Designing a small protein against a phosphoribosyltransferase

The target is a phosphoribosyltransferase from Actinomycetota, possibly a single domain of the full protein. Its binding site takes in a beta strand and the helices around it, and the binder is a 67-residue miniprotein. All structures and outcomes here come from computer prediction, and none has been confirmed by experiment.

Target sequence: MFFDRNDAGRKLARALDPLPDDALILGIPRGGVVVARTLADELHRPLDVLVVRKLGAPHNPELAIGAIGPNGAVTLDQDVLRALPSVSAEYVDREAMEQLREIRRRLQIYRGDVPFPDVRGRPAVVVDDGIATGSTARAALRWLRGEGAEPLVLAVPVAPESAAREFEKEADRAVILSTPQRFLAVGQWYDHFDQVSDDEVVAALQAQA

Starting binder: MKTLEEYLEEAKEEGVELPENAKELVKKLEETGEIYFSPKGDDEVIAKSIRLIAEAILKYLAEQAKQ

Folding the sequences together gives this model.
Amino acid sequence: MFFDRNDAGRKLARALDPLPDDALILGIPRGGVVVARTLADELHRPLDVLVVRKLGAPHNPELAIGAIGPNGAVTLDQDVLRALPSVSAEYVDREAMEQLREIRRRLQIYRGDVPFPDVRGRPAVVVDDGIATGSTARAALRWLRGEGAEPLVLAVPVAPESAAREFEKEADRAVILSTPQRFLAVGQWYDHFDQVSDDEVVAALQAQA
Amino acid sequence: MKTLEEYLEEAKEEGVELPENAKELVKKLEETGEIYFSPKGDDEVIAKSIRLIAEAILKYLAEQAKQ
Repeated sequence: MFFDRNDAGRKLARALDPLPDDALILGIPRGGVVVARTLADELHRPLDVLVVRKLGAPHNPELAIGAIGPNGAVTLDQDVLRALPSVSAEYVDREAMEQLREIRRRLQIYRGDVPFPDVRGRPAVVVDDGIATGSTARAALRWLRGEGAEPLVLAVPVAPESAAREFEKEADRAVILSTPQRFLAVGQWYDHFDQVSDDEVVAALQAQA
Repeated sequence: MKTLEEYLEEAKEEGVELPENAKELVKKLEETGEIYFSPKGDDEVIAKSIRLIAEAILKYLAEQAKQ
């Protein structure tokens, strides 16, 4: 379907037009930043990196009980917590602080001491190279809503159809270029899907148009 | 039984700074299924705020489960 992340970014750009003039393109690291760089160049919009981490359930880190982002802002998911009565407030605190520590470590690499921009009232476009479960994209959109970004746009090249339906409710606009029926992994839909390094993320952010 | 609003007010009395009053946080939780808060301070204050808000939510959910 896509040759590489640059090809995907170009195709997303064609699908996203028109986009609000003041929209901020936010790439989810690491691969999403490469897609987002190309998208931001094509649409002539600023790029930043969005480091939001899910708060994993005990013994199942793939299941998100919430999310945390820069500056320690937190969302907690009532329905997931209701389904997991063994989750303690102590666990939530420890998990959140562990994830915040990781967020800070990554942001130091990507941005140094430059703070995350104020997105209140600003259109935001969340970009990843694809969605498998959707937990990271969901966390990012919900966190941005809490920060006051509006409208929220999700832009990804590929996702399962079930995820596409979910994101019609999570974002004000969801642009998903492909929703294949037999979805096993994001990389399946790319000819070239190499692991993206931190240095590549830094280079993409420094090359802003 | 205490409401979620009452649990959140108790957390506020223990020093948690809520971004909005407890009534608005409950309204957003009912609409979205999530509660959002942005604690301010150093890591000790951030951690305390997260613990107290999580405790309020978990107590509320535990009481709902007994109904």

At the outset, binder residues 35 and 37 form backbone hydrogen bonds with the target strand at Leu76 and Val74. The binder's third helix lies alongside, reaching from the target's Met97 and Arg104 to its Leu81 and Arg82. Each variant is built on and compared with the current lead, the best design so far, and every change is in the binder.

What happens when Leu58, in the third helix, goes to Phe?

Result: The change is predicted to be harmless, but it is not kept. Leucine rests against the target's Leu81, Ser88 and Ala89, and the larger ring adds Val87 and Val92. The extra reach brings no advantage, perhaps because leucine already covers this patch well enough.

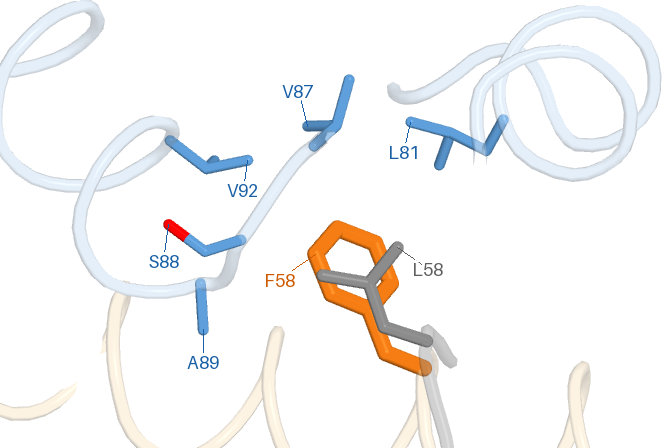
Leu58 to Phe beside the target's Leu81, Ala89 and Val92, with the old side chain gray, the new one orange and target residues blue. Here and below, any dashes link polar atoms that lie close in one sampled model; some don't hold up in repeat predictions, and the text doesn't count them.

How does the third helix take Ile46 to Leu together with Glu55 to Lys?

Result: The pair gives a predicted gain and becomes the current lead. Residue 46 stays on the target's Met97 but lets go of Leu100, while Lys55 settles against Ala89, which glutamate only grazed. A positive charge may suit the acidic neighbourhood of the target's Glu90 and Asp93, but neither change can be credited alone.

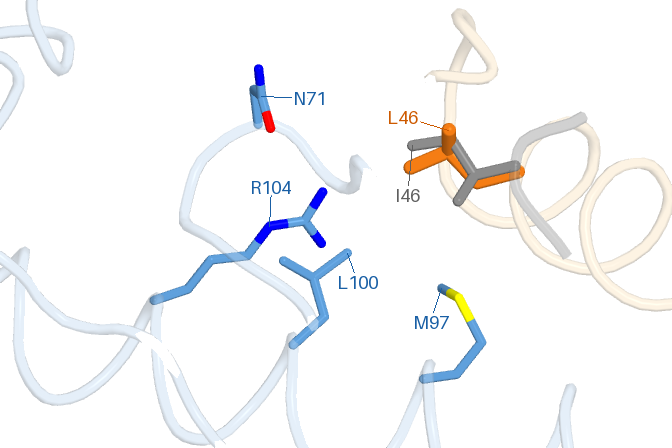
Ile46 to Leu near the target's Met97 and Leu100.

What about Tyr36 to His, in the binder's strand?

Result: This is predicted to be helpful and is carried forward. Tyrosine touches the target's Ala73 and Gly146 and hydrogen bonds to Glu147. Histidine gives up Ala73, keeps the other two, meets Trp143 and adds a hydrogen bond to Thr75. Its compact ring, with two nitrogens, probably bridges the target's strand and adjacent helix more neatly.

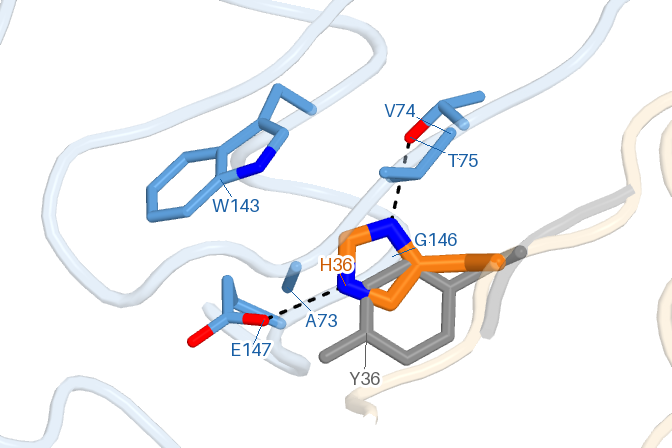
Tyr36 to His among the target's Thr75, Trp143, Gly146 and Glu147.

What follows from Ser38 to Lys, in the loop after the strand?

Result: A predicted loss follows, so serine stays. Serine only brushes the target's Ala73 and Glu147, whereas lysine lies against Asn71 and Ala73. These contacts do not explain the loss, though confining a long, charged side chain without a salt bridge may be costly.

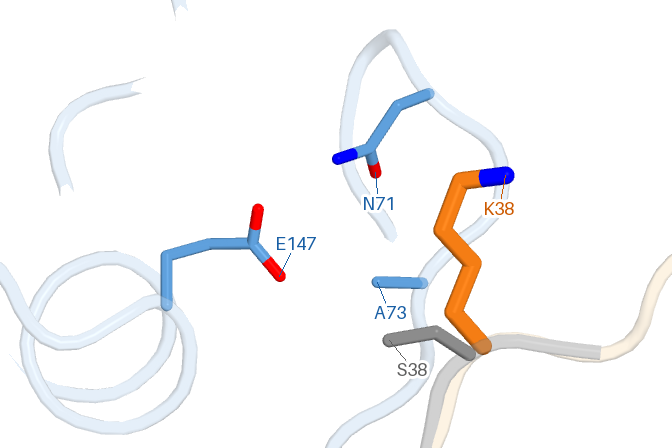
Ser38 to Lys near the target's Asn71, Ala73 and Glu147.

Does Leu46 to Val make a difference?

Result: No real change is predicted, and Leu46 remains. Both side chains touch the target's Met97, so the shorter one seems to do the same job.

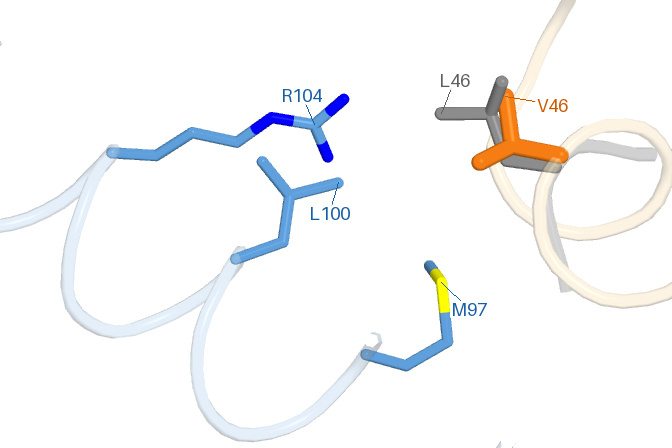
Leu46 to Val beside the target's Met97, Leu100 and Arg104.

What does Lys28 to Gln do in the second helix?

Result: It is predicted to be harmless and is not adopted. Lysine makes only glancing contact with the target's Arg145 in this design, and glutamine has no lasting partner. Trading one long polar side chain for another apparently disturbs little.

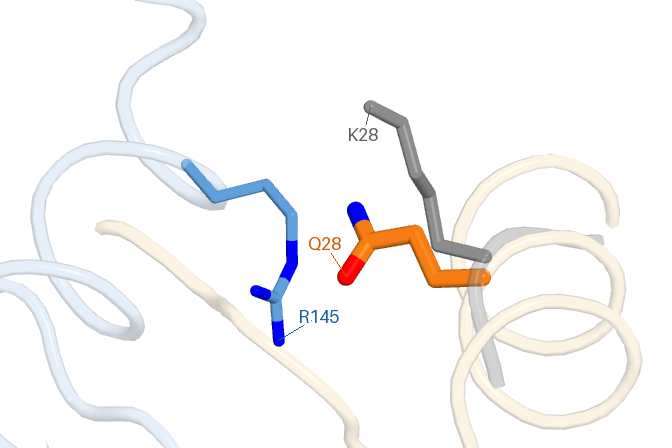
Lys28 to Gln near the target's Arg145.

How does Ile35 to Leu fare in the strand?

Result: It brings a predicted gain and joins the current lead. The backbone hydrogen bond to the target's Leu76 survives, although the packing against that residue is lost. Next door, the binder's His36 gains a hydrogen bond to the backbone of the target's Gly146. Moving the side chain's branch away from the backbone may let the strand settle differently.

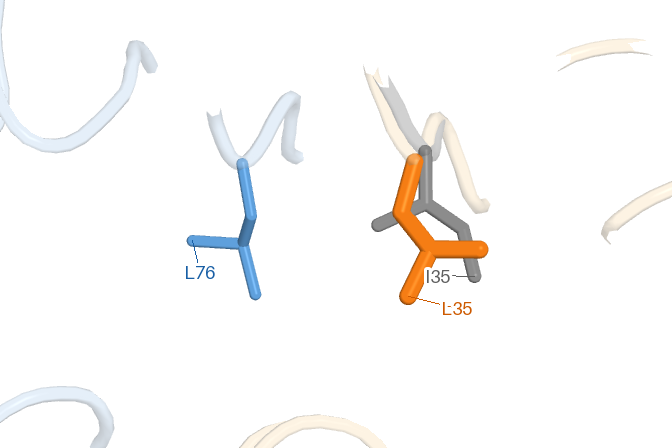
Ile35 to Leu beside the target's Leu76.

What comes of Thr32 to Gln, in the second helix, with Ala47 to His, in the third?

Result: The predicted loss is large, and both are dropped. Residue 32 loses a faint contact with the target's Arg145. His47 keeps alanine's contact with Met97 and hydrogen bonds to Asp93, while the binder's Arg51 loses its salt bridge to that same aspartate. Histidine may be displacing a better partner, though the two changes are not tested separately.

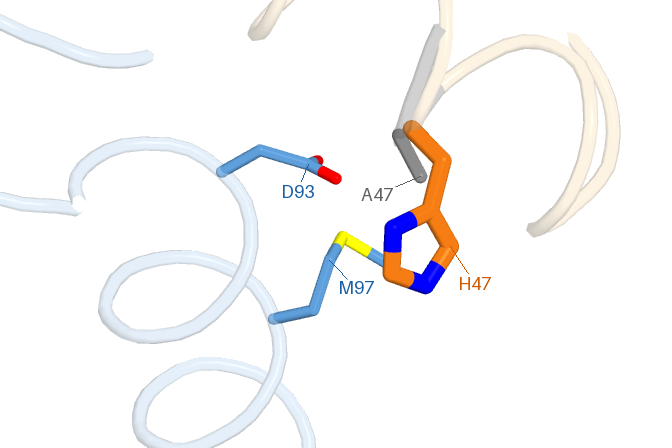
Ala47 to His beside the target's Asp93 and Met97.

What happens with Ile57 to Leu plus Leu58 to Arg?

Result: Together they are predicted to be harmless, and the current lead stands. Leu57 makes firmer contact with the target's Leu76. Arg58 leaves Ser88 and Ala89, but lies along Leu81 and Pro85 and hydrogen bonds to the Leu81 backbone. Arginine's long hydrocarbon stem may partly stand in for leucine, or the two changes may offset each other.

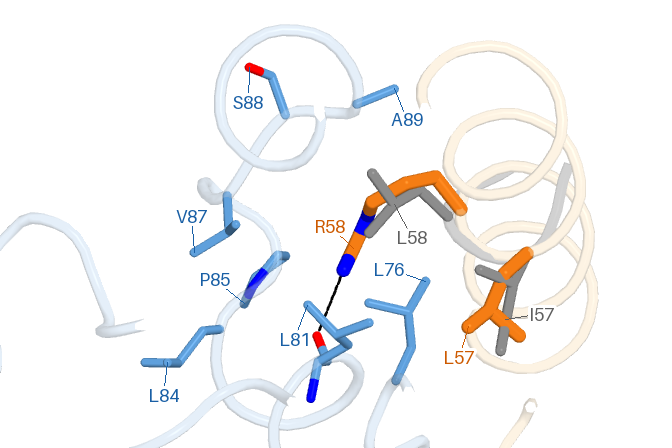
Ile57 to Leu and Leu58 to Arg near the target's Leu76, Leu81 and Pro85.

And Leu29 to Ile, in the second helix, with Leu61 to Ala, in the third?

Result: This variant is predicted to be very harmful and is set aside. Residue 29 touches the target's Gln78 either way. Leu61 covers Gln78, Leu81 and Arg82, but alanine reaches only Arg82. That lost packing is the likelier cause, although a contribution from Ile29 cannot be excluded.

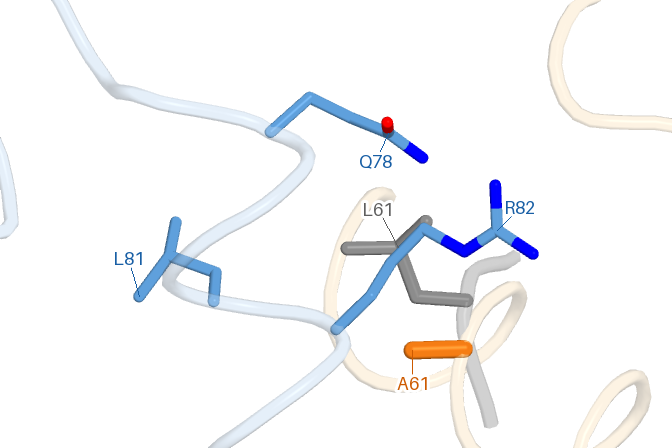
Leu61 to Ala beside the target's Gln78, Leu81 and Arg82.

How does the strand respond to Glu34 to Tyr?

Result: The predicted effect is neutral, so Glu34 stays. Glutamate forms salt bridges with the target's Arg142 and Arg145 but sits close to the like-charged Asp77. Tyrosine packs against Thr75, Asp77 and Arg142 and hydrogen bonds to Arg142. Relief from repulsion and the ring's packing plausibly balance the lost salt bridges.

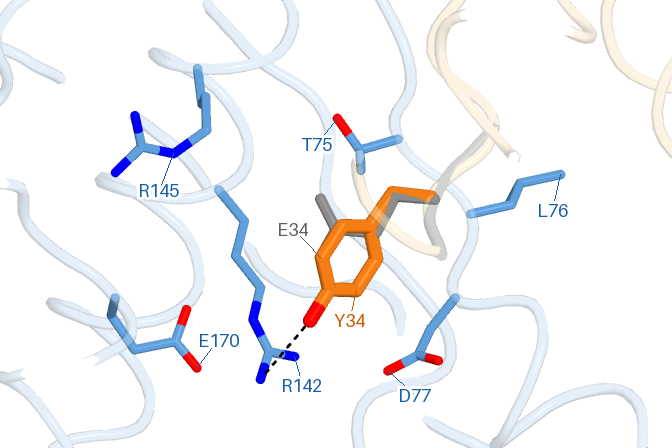
Glu34 to Tyr among the target's Thr75, Asp77, Arg142 and Arg145.

What is the effect of Leu58 to Ala?

Result: A large loss is predicted, and leucine is retained. Alanine keeps no steady hold on the target's Leu81, Ser88 or Ala89, and the binder's His36 loses its bond to the target's Gly146. Since the Phe and Arg variants hold up, this position seems to need enough length to reach Leu81.

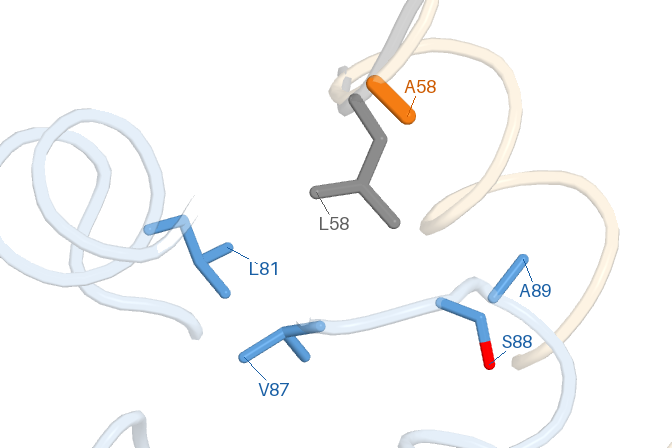
Leu58 to Ala near the target's Leu81, Ser88 and Ala89.

What about Lys28 to Leu?

Result: The change is predicted to be strongly harmful and is discarded. In the current lead, lysine hydrogen bonds to the backbone of the target's Arg145. Leucine cannot, and merely skims Gly146, while the bond from the binder's His36 to Gly146 disappears too. Glutamine was tolerated in an earlier design, which suggests that polarity matters here more than charge.

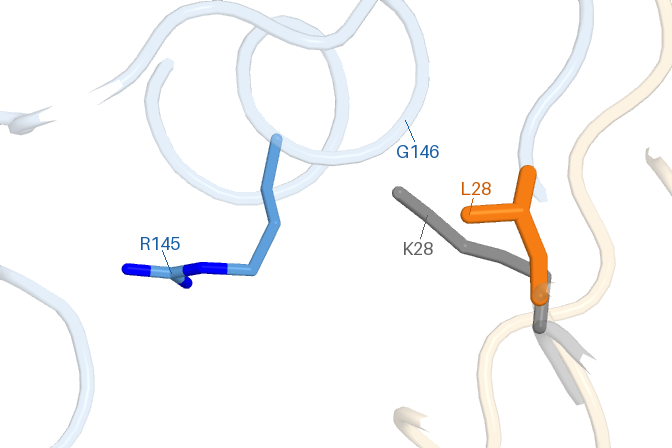
Lys28 to Leu near the target's Arg145 and Gly146.

How does Leu46 to Lys compare?

Result: It is predicted to be harmless, and the current lead is unchanged. Lysine still lies against the target's Met97, though its charge comes close to Arg104. With valine also tolerated, this position appears to ask for little beyond some hydrocarbon against Met97.

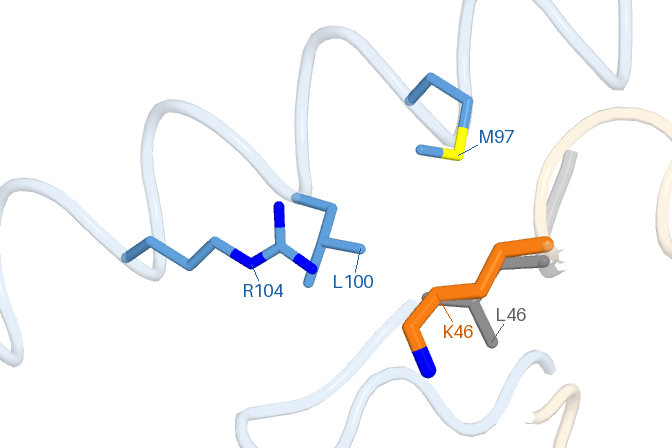
Leu46 to Lys beside the target's Met97 and Arg104.

What does Lys55 to Arg do?

Result: Neither gain nor loss is predicted, so Lys55 remains. Lysine is only loosely in touch with the target's Ala89 in this design, while arginine forms a salt bridge with Glu90. Such a pair may add little if water competes for both charges.

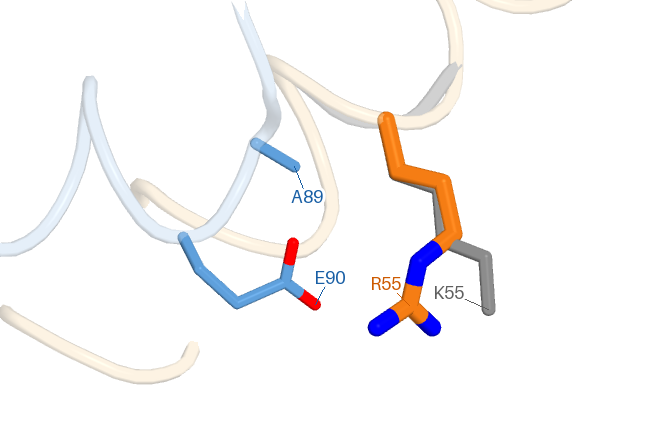
Lys55 to Arg near the target's Ala89 and Glu90.

The best design overall carries Ile35 to Leu, Tyr36 to His, Ile46 to Leu and Glu55 to Lys. Together they give a large predicted gain over the start, and the interface is modelled with confidence.

Final binder: MKTLEEYLEEAKEEGVELPENAKELVKKLEETGELHFSPKGDDEVLAKSIRLIAKAILKYLAEQAKQ

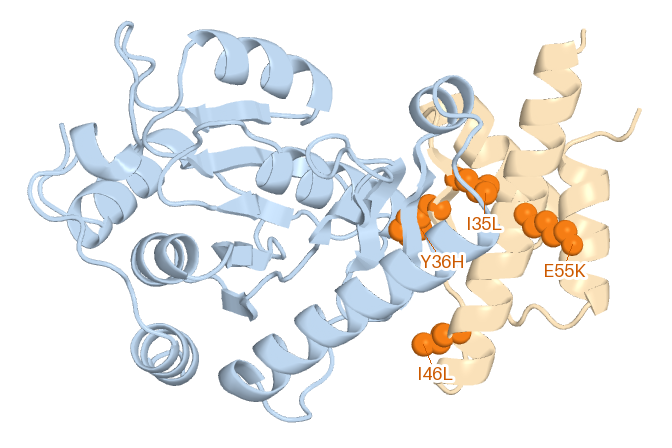
The final complex, with the target pale blue, the binder pale orange and side chains that differ from the start as orange spheres.

The predictions favor a binder strand paired through its backbone with the target's Val74 and Leu76. On that strand, they prefer leucine at 35 and histidine at 36, bridging the target's Thr75 and Glu147, while 34 accepts glutamate or tyrosine. Nearby, they favor a polar side chain at binder position 28 and serine over lysine at 38.

Along the third helix, the predictions favor a sizeable side chain at 58, and probably 61, against the target's Leu81. The binder's Ile50 and Ala54 stay packed against the target's Val92, and Asp43 and Arg51 pair with the target's Arg104 and Asp93. Position 46 is permissive, and 55 takes either lysine or arginine. The changes to avoid are alanine at 58, leucine at 28 and lysine at 38 and, less certainly, alanine at 61 or a bulkier residue at 47.